Sequence variants of a nanobody against a HIRAN domain-containing protein

The target was a HIRAN domain-containing protein from Bacillota.

Target sequence: MMKKVFITLTGTKYYFGDDFMEKGMKIRLEKEPDNEYDKEAIKVIYEGLGKVGYVANSSYTVIGEAMSAGRLYDKIGDIAYAKVVLVTQRGTICKKSLKNEAEKKPEEKNKDNI

Starting nanobody sequence, numbered sequentially rather than by an antibody scheme: EVKLVESGGGLVQPGGSLRLSCAASGFDFSGLVMGWYRQTPGKQRDLVADIISGGNALYGDSVKGRFTISRDNTKNTVYLQMNSLKPEDTAVYYCAAAAISRGGPIYWGQGTQVTVSS

Structure prediction before any mutation:
Amino acid sequence: MMKKVFITLTGTKYYFGDDFMEKGMKIRLEKEPDNEYDKEAIKVIYEGLGKVGYVANSSYTVIGEAMSAGRLYDKIGDIAYAKVVLVTQRGTICKKSLKNEAEKKPEEKNKDNI
Amino acid sequence: EVKLVESGGGLVQPGGSLRLSCAASGFDFSGLVMGWYRQTPGKQRDLVADIISGGNALYGDSVKGRFTISRDNTKNTVYLQMNSLKPEDTAVYYCAAAAISRGGPIYWGQGTQVTVSS
């Protein structure tokens, strides 16, 4: 069963701003492992524009109880998607569907358990 | 070692100009937001201007139209051209580097004093 979490898109003012963003817009999340300043950096890409910001990864950039990039990092692949929920002056709240952590391993599907 | 070294501060009369420089070394800053902050005694450091490697710049409201930030990525150097200086611009000016995902600056320079006085 999928669980929805919130993340924060930050730094939009350095790229294209946030005027183009609307609730429901799909954004692409891409891990940026060569980021020397944040090894958990996840850049945010919007179709046709390119990089539009980053997933927030500190108490200073995360809004409320949203999940930081560091908490999200190992729960997604190198490329993932999220949707815009709400644009605020401090950043843009987006939602991401994740598998529940309590979801069982696929050991019943693993034939090596013979 | 990461270092940010400011220069170009000094004493100037109201209406005058100064050009601040910040030389960065020990790290490739092409992926960082480079900026200038200023601080008066007893107050927090305030953003004056910052700029990404693509050249997009942001300015504090009190300096818009008077200050211009620029960067030379080949020299790892950031500049602040300050025109039409006012006594209110008197402060210690700090160069800083920031990672966007983490928010505010992660590296700071030592600061350079700017004094605007008749």
């Amino acid at each position: 069963m999928m669980k929805k979490v919130f993340i924060t898109l930050t730094g939009t003012k350095y790229y294209f701003g946030d005027d183009f963003m609307e609730k429901g817009m799909k954004i692409r999340l891409e891990k940026e492992p060569d980021n020397e300043y944040d090894k958990e950096a996840i850049k945010v890409i919007y179709e046709g524009l390119g990089k539009v910001g980053y997933v927030a990864n500190s108490s200073y950039t995360v809004i409320g109880e949203a999940m930081s990039a560091g908490r999200l990092y190992d729960k997604i692949g190198d490329i993932a998607y999220a949707k815009v929920v709400l644009v605020t002056q401090r950043g843009t709240i987006c939602k991401k569907s994740l598998k529940n952590e309590a979801e069982k391993k696929p050991e019943e599907k693993n034939k090596d358990n013979i | 070692e990461v270092k940010l070294v400011e220069s170009g501060g000094g004493l100037v009369q109201p209406g005058g100009s100064l050009r601040l420089s910040c030389a960065a070394s020990g790290f490739d800053f092409s992926g960082l937001v480079m900026g200038w902050y200023r601080q008066t005694p007893g107050k927090q450091r305030d953003l004056v201007a910052d700029i990404i490697s693509g050249g997009n710049a942001l300015y504090g409201d009190s300096v818009k139209g008077r200050f211009t930030i620029s960067r030379d990525n080949t020299k790892n150097t950031v500049y602040l051209q300050m025109n039409s200086l006012k006594p209110e611009d008197t402060a210690v000016y700090y160069c800083a580097a920031a990672a966007i995902s983490r928010g505010g600056p992660i590296y700071w320079g030592q600061g350079t004093q700017v004094t605007v006085s008749s």

All structures and binding outcomes here were predicted by computational modelling, and none was measured.

The first variant changed the nanobody from D to T at position 28 in CDR1 and from A to I at position 99 in CDR3. D28 had made a backbone hydrogen bond to target Y37, and A99 had rested against the same tyrosine. The pair was predicted to be beneficial, and this variant became the parent sequence. T28 kept the backbone bond, packed against Y37 and hydrogen bonded to target E36, while I99 remained on Y37. Nanobody R102 shifted its packing from target D38 to S58, and nanobody I106 left Y37. The branched side chains may have fitted this loop better, but neither change could be credited alone.

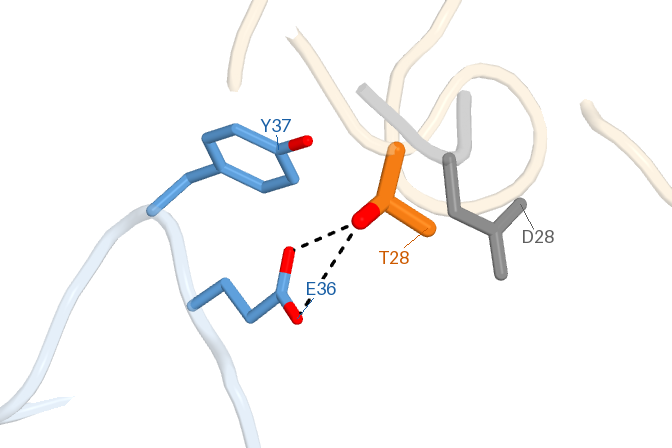
D to T at position 28 beside target E36 and Y37, with the old side chain gray, the new one orange and target residues blue. Only one of the repeated predictions is pictured each time, with dashes for its possible hydrogen bonds; some don't hold up in repeat predictions, and the text doesn't count them.

In CDR3, S to Y at position 101 replaced a serine that hydrogen bonded to target D38, lay against Y54 and bonded through its backbone to N57 and T61. The change was predicted to be deleterious. Y101 kept the backbone bonds and reached target N35 and A41, but no longer hydrogen bonded to D38, and nanobody I100 lost its packing with target Y15 and Y54. The ring probably fitted poorly where a small hydroxyl had sufficed.

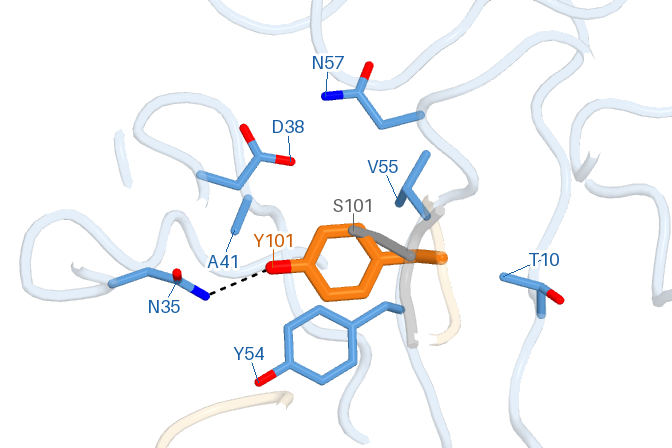
S to Y at position 101, with target N35, D38, A41 and Y54.

G to Y at position 104 altered a CDR3 residue that had no consistent contact with the target. This was predicted to be strongly beneficial and was carried into the parent sequence. Y104 lay against target S58 and Y60, and its ring probably extended the interface over loop surface that glycine could not cover.

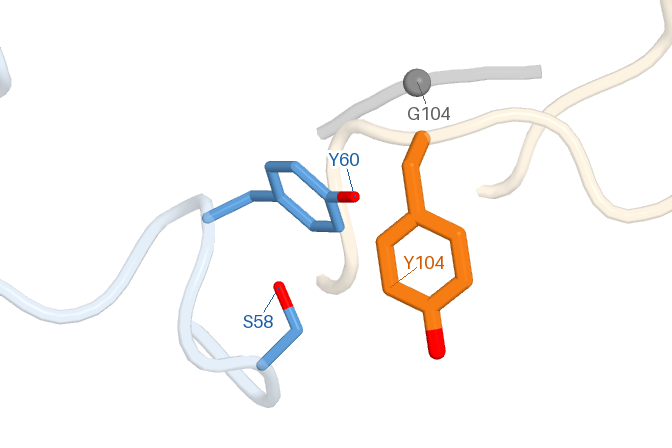
G to Y at position 104, with target S58 and Y60.

Nanobody I100 sat among target Y14, Y15 and Y54. The change from I to H at position 100 was predicted to be deleterious. H100 retained those neighbours, touched target G11 and hydrogen bonded to Y15, and nanobody R102 gained a salt bridge to target E40. The contacts alone did not explain the result, although burying a polar ring among the tyrosines may have been costly.

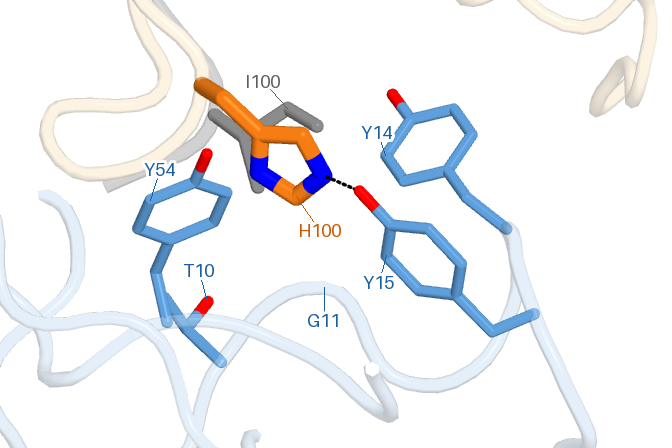
I to H at position 100, with target G11, Y14, Y15 and Y54.

S to Y at position 101 was then made in the parent sequence carrying Y104, again replacing the serine that engaged target D38 and Y54. Here it was predicted to be strongly deleterious. As before, the tyrosine hydrogen bonded to target N35 instead of D38, and nanobody I100 lost contact with target Y54. The same poor fit seemed likely, but the reason for the larger penalty was unclear.

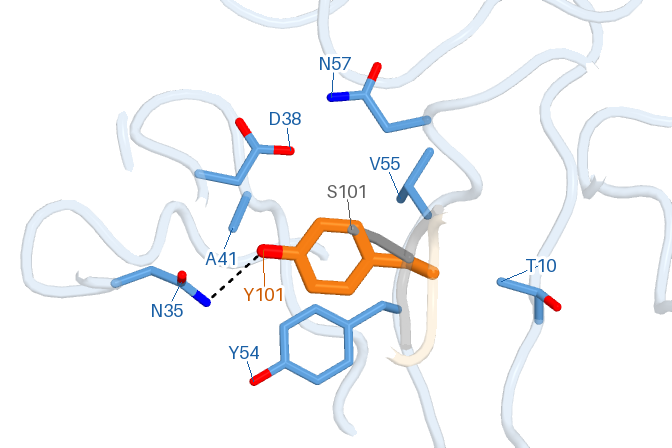
S to Y at position 101, with target N35, D38, Y54 and N57.

Another variant, S to F at position 101, removed the hydroxyl that bonded to target D38. It was predicted to be deleterious. F101 preserved the backbone bonds and packed against target D38, A41, Y54 and N57, while nanobody R102 lost contact with N57. The added packing apparently did not repay the missing hydrogen bond to the carboxylate.

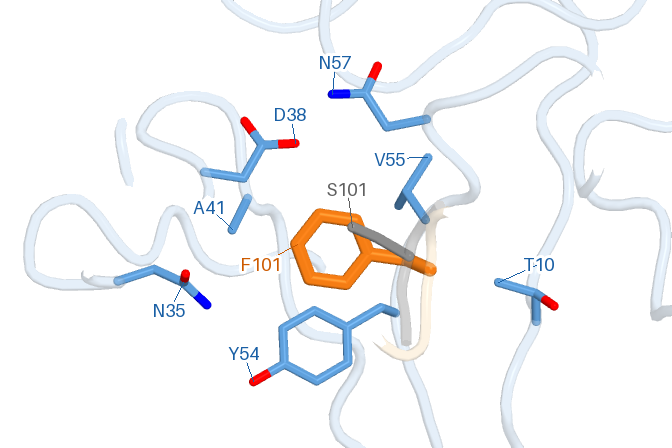
S to F at position 101, with target D38, A41, Y54 and N57.

L to Y at position 32 in CDR1 was combined with I to Y at position 99, replacing aliphatic residues that both leaned on target Y37. Together they were predicted to be strongly deleterious. Y32 stayed on Y37, but Y99 lay against target D38 instead, and nanobody R102 lost contact with target N57. The rings may have been too bulky for the space around Y37, though their separate effects were not resolved.

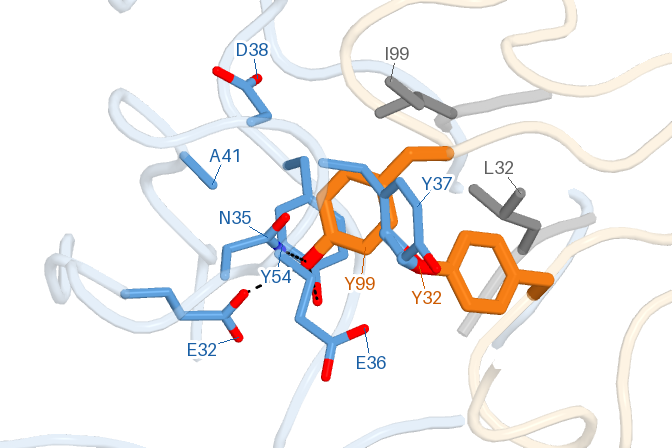
L to Y at position 32 and I to Y at position 99, with target E36, Y37 and D38.

G to E at position 103 placed an acid at a CDR3 site that had only grazed target T61. The variant was predicted to be strongly deleterious. E103 hydrogen bonded to target T10 and the backbone of G11 and packed against T61, so its contacts offered no explanation. Partial burial of the charge or loss of glycine's backbone freedom could have outweighed them.

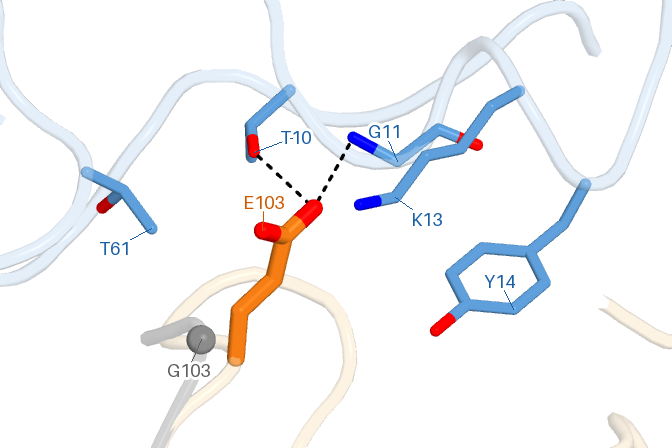
G to E at position 103, with target T10, G11 and T61.

The next variant paired I to G at position 99 with I to Q at position 100. I99 had contacted target Y37, and I100 had contacted target Y14, Y15 and Y54. A strongly deleterious effect was predicted. G99 made no lasting contact, and Q100 hydrogen bonded to Y15 but lost Y14. Nanobody I106 returned to Y37 and nanobody R102 formed a salt bridge with target E40, but these gains apparently did not offset the nonpolar surface removed by the pair.

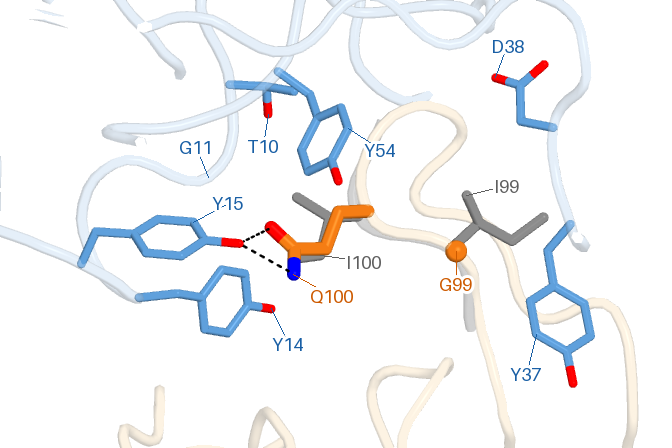
I to G at position 99 and I to Q at position 100, with target Y14, Y15, Y37 and Y54.

S to T at position 101 added a methyl group to the side chain that met target D38 and Y54. It was predicted to be beneficial and joined the parent sequence. T101 kept all of the serine's interactions, including the D38 hydrogen bond that the aromatic residues had lost. Nanobody I100 gained contact with target G11, while nanobody R102 left target N57. The branched side chain may have steadied the loop while keeping its hydroxyl in place.

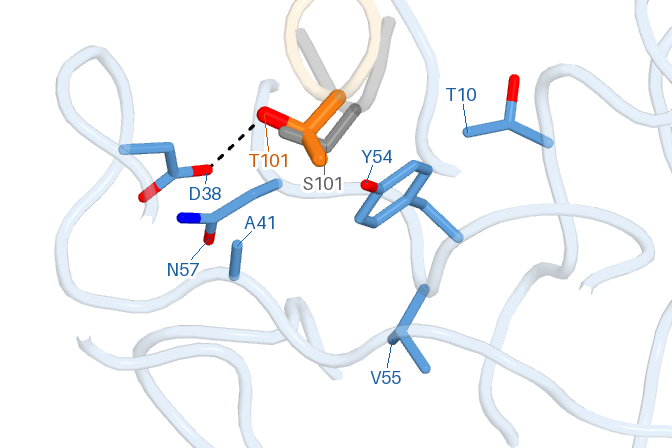
S to T at position 101, with target D38, Y54 and N57.

L to Y at position 32 was next combined with G to R at position 103. L32 had packed against target Y37, and G103 had lain just within reach of target Y60 and T61. The combination was predicted to be strongly deleterious. The complex could not be modelled reliably, so no new contacts could be assigned and neither change could be singled out.

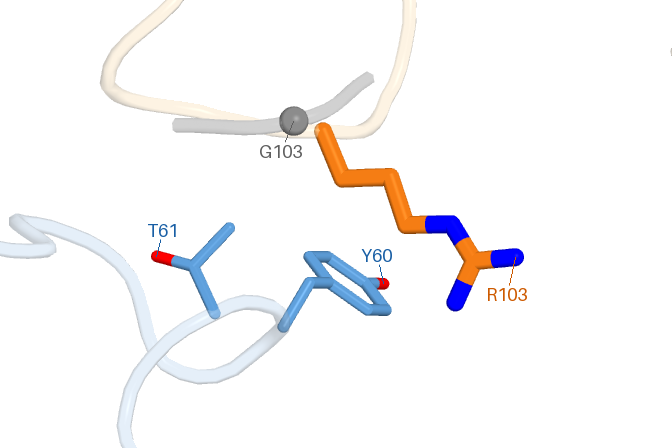
G to R at position 103, with target Y60 and T61.

In CDR2, L to E at position 58 replaced a leucine lying against target K13 and Y14. This change was predicted to be neutral, and the parent sequence kept leucine. E58 still contacted K13 and now hydrogen bonded to Y14, while nanobody I100 lost target G11. The polar interaction may have roughly balanced the lost packing.

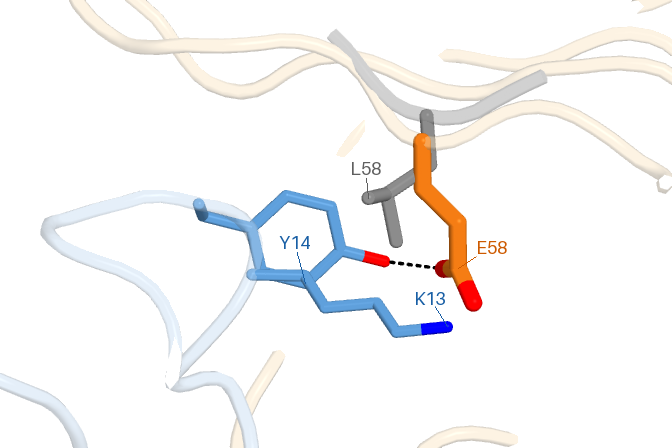
L to E at position 58, with target K13 and Y14.

I to M at position 99 exchanged the branched side chain on target Y37 for a longer, unbranched one. It was predicted to be deleterious. M99 touched both Y37 and target D38, so no lost contact accounted for this. Like tyrosine at this position, it extended to D38, suggesting that the compact isoleucine fitted better.

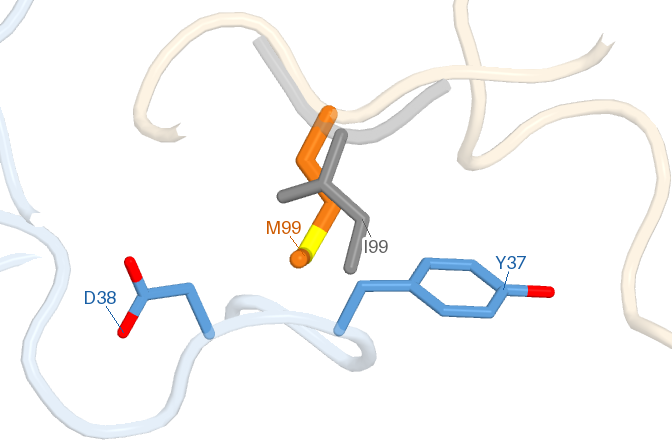
I to M at position 99, with target Y37 and D38.

D to F at position 50 in CDR2 was made together with I to L at position 100. D50 had hydrogen bonded to and packed against target Y14, and I100 had touched target G11, Y14, Y15 and Y54. This variant was predicted to be strongly deleterious. F50 met Y14 without a hydrogen bond, and L100 lost G11 and Y15, although nanobody T28 gained packing with target E36. Either change, or both, could have loosened the fit around the target's tyrosines.

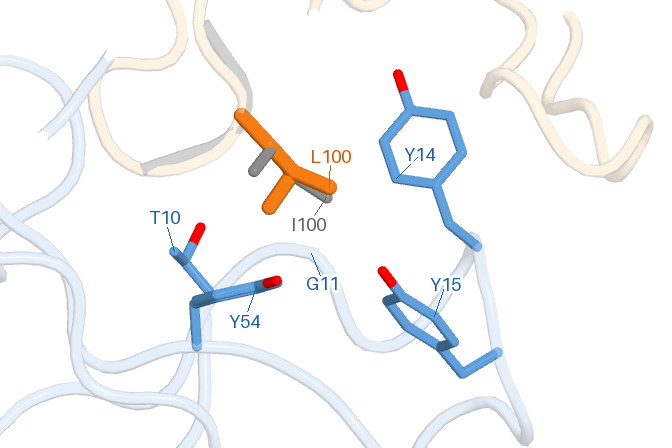
I to L at position 100, with target G11, Y14, Y15 and Y54.

In CDR1, F to D at position 27 replaced a ring that by then only brushed target Y37. The predicted effect was deleterious. D27 lay near target E36, and nanobody T28 lost its packing with Y37. Repulsion between the carboxylates was a plausible cause.

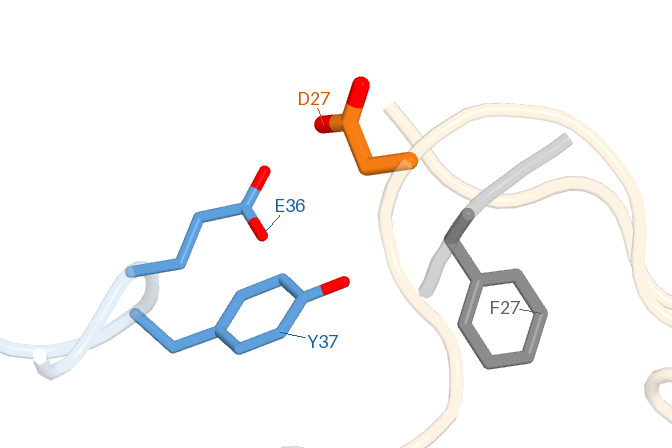
F to D at position 27, with target E36 and Y37.

G to L at position 31 added a side chain at a CDR1 site in marginal contact with target Y37. It was predicted to be deleterious. L31 packed against target E36 and Y37, which did not explain the outcome, but the loop may have depended on glycine's flexibility.

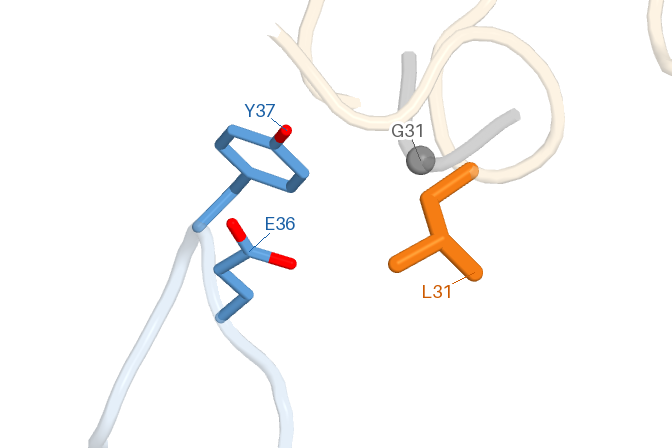
G to L at position 31, with target E36 and Y37.

The highest-ranked design carried D to T at position 28, A to I at position 99, S to T at position 101 and G to Y at position 104. Together these were predicted to be strongly beneficial relative to the start, and the interface was modelled with confidence.

Final sequence: EVKLVESGGGLVQPGGSLRLSCAASGFTFSGLVMGWYRQTPGKQRDLVADIISGGNALYGDSVKGRFTISRDNTKNTVYLQMNSLKPEDTAVYYCAAAIITRGYPIYWGQGTQVTVSS

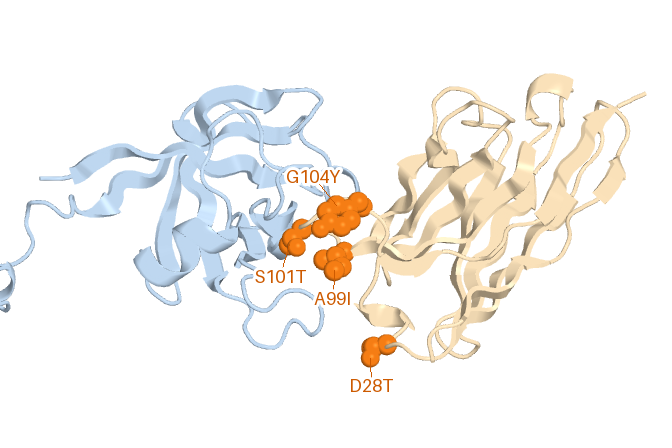
The final complex, with the target pale blue, the nanobody pale orange and side chains that differ from the start as orange spheres.

Overall, the predictions favored a nanobody that covered the target's tyrosines while satisfying nearby polar groups. Target Y37 was met by nanobody T28, L32 and I99, with T28 also bonding to target E36. Nanobody V33, I52, L58 and I100 surrounded the helical patch at target Y14 and Y15, where nanobody D50 and N56 supplied hydrogen bonds. Target D38 was best served by a small hydroxyl at nanobody position 101, preferably threonine, alongside the salt bridge from R102. A tyrosine at nanobody position 104, resting on target Y60, gave the largest predicted gain, and position 58 tolerated glutamate. The predictions disfavored aromatic residues at nanobody position 101, histidine at 100, methionine at 99, an acid at 27 and the tested replacements of glycines 31 and 103, even where these added contacts.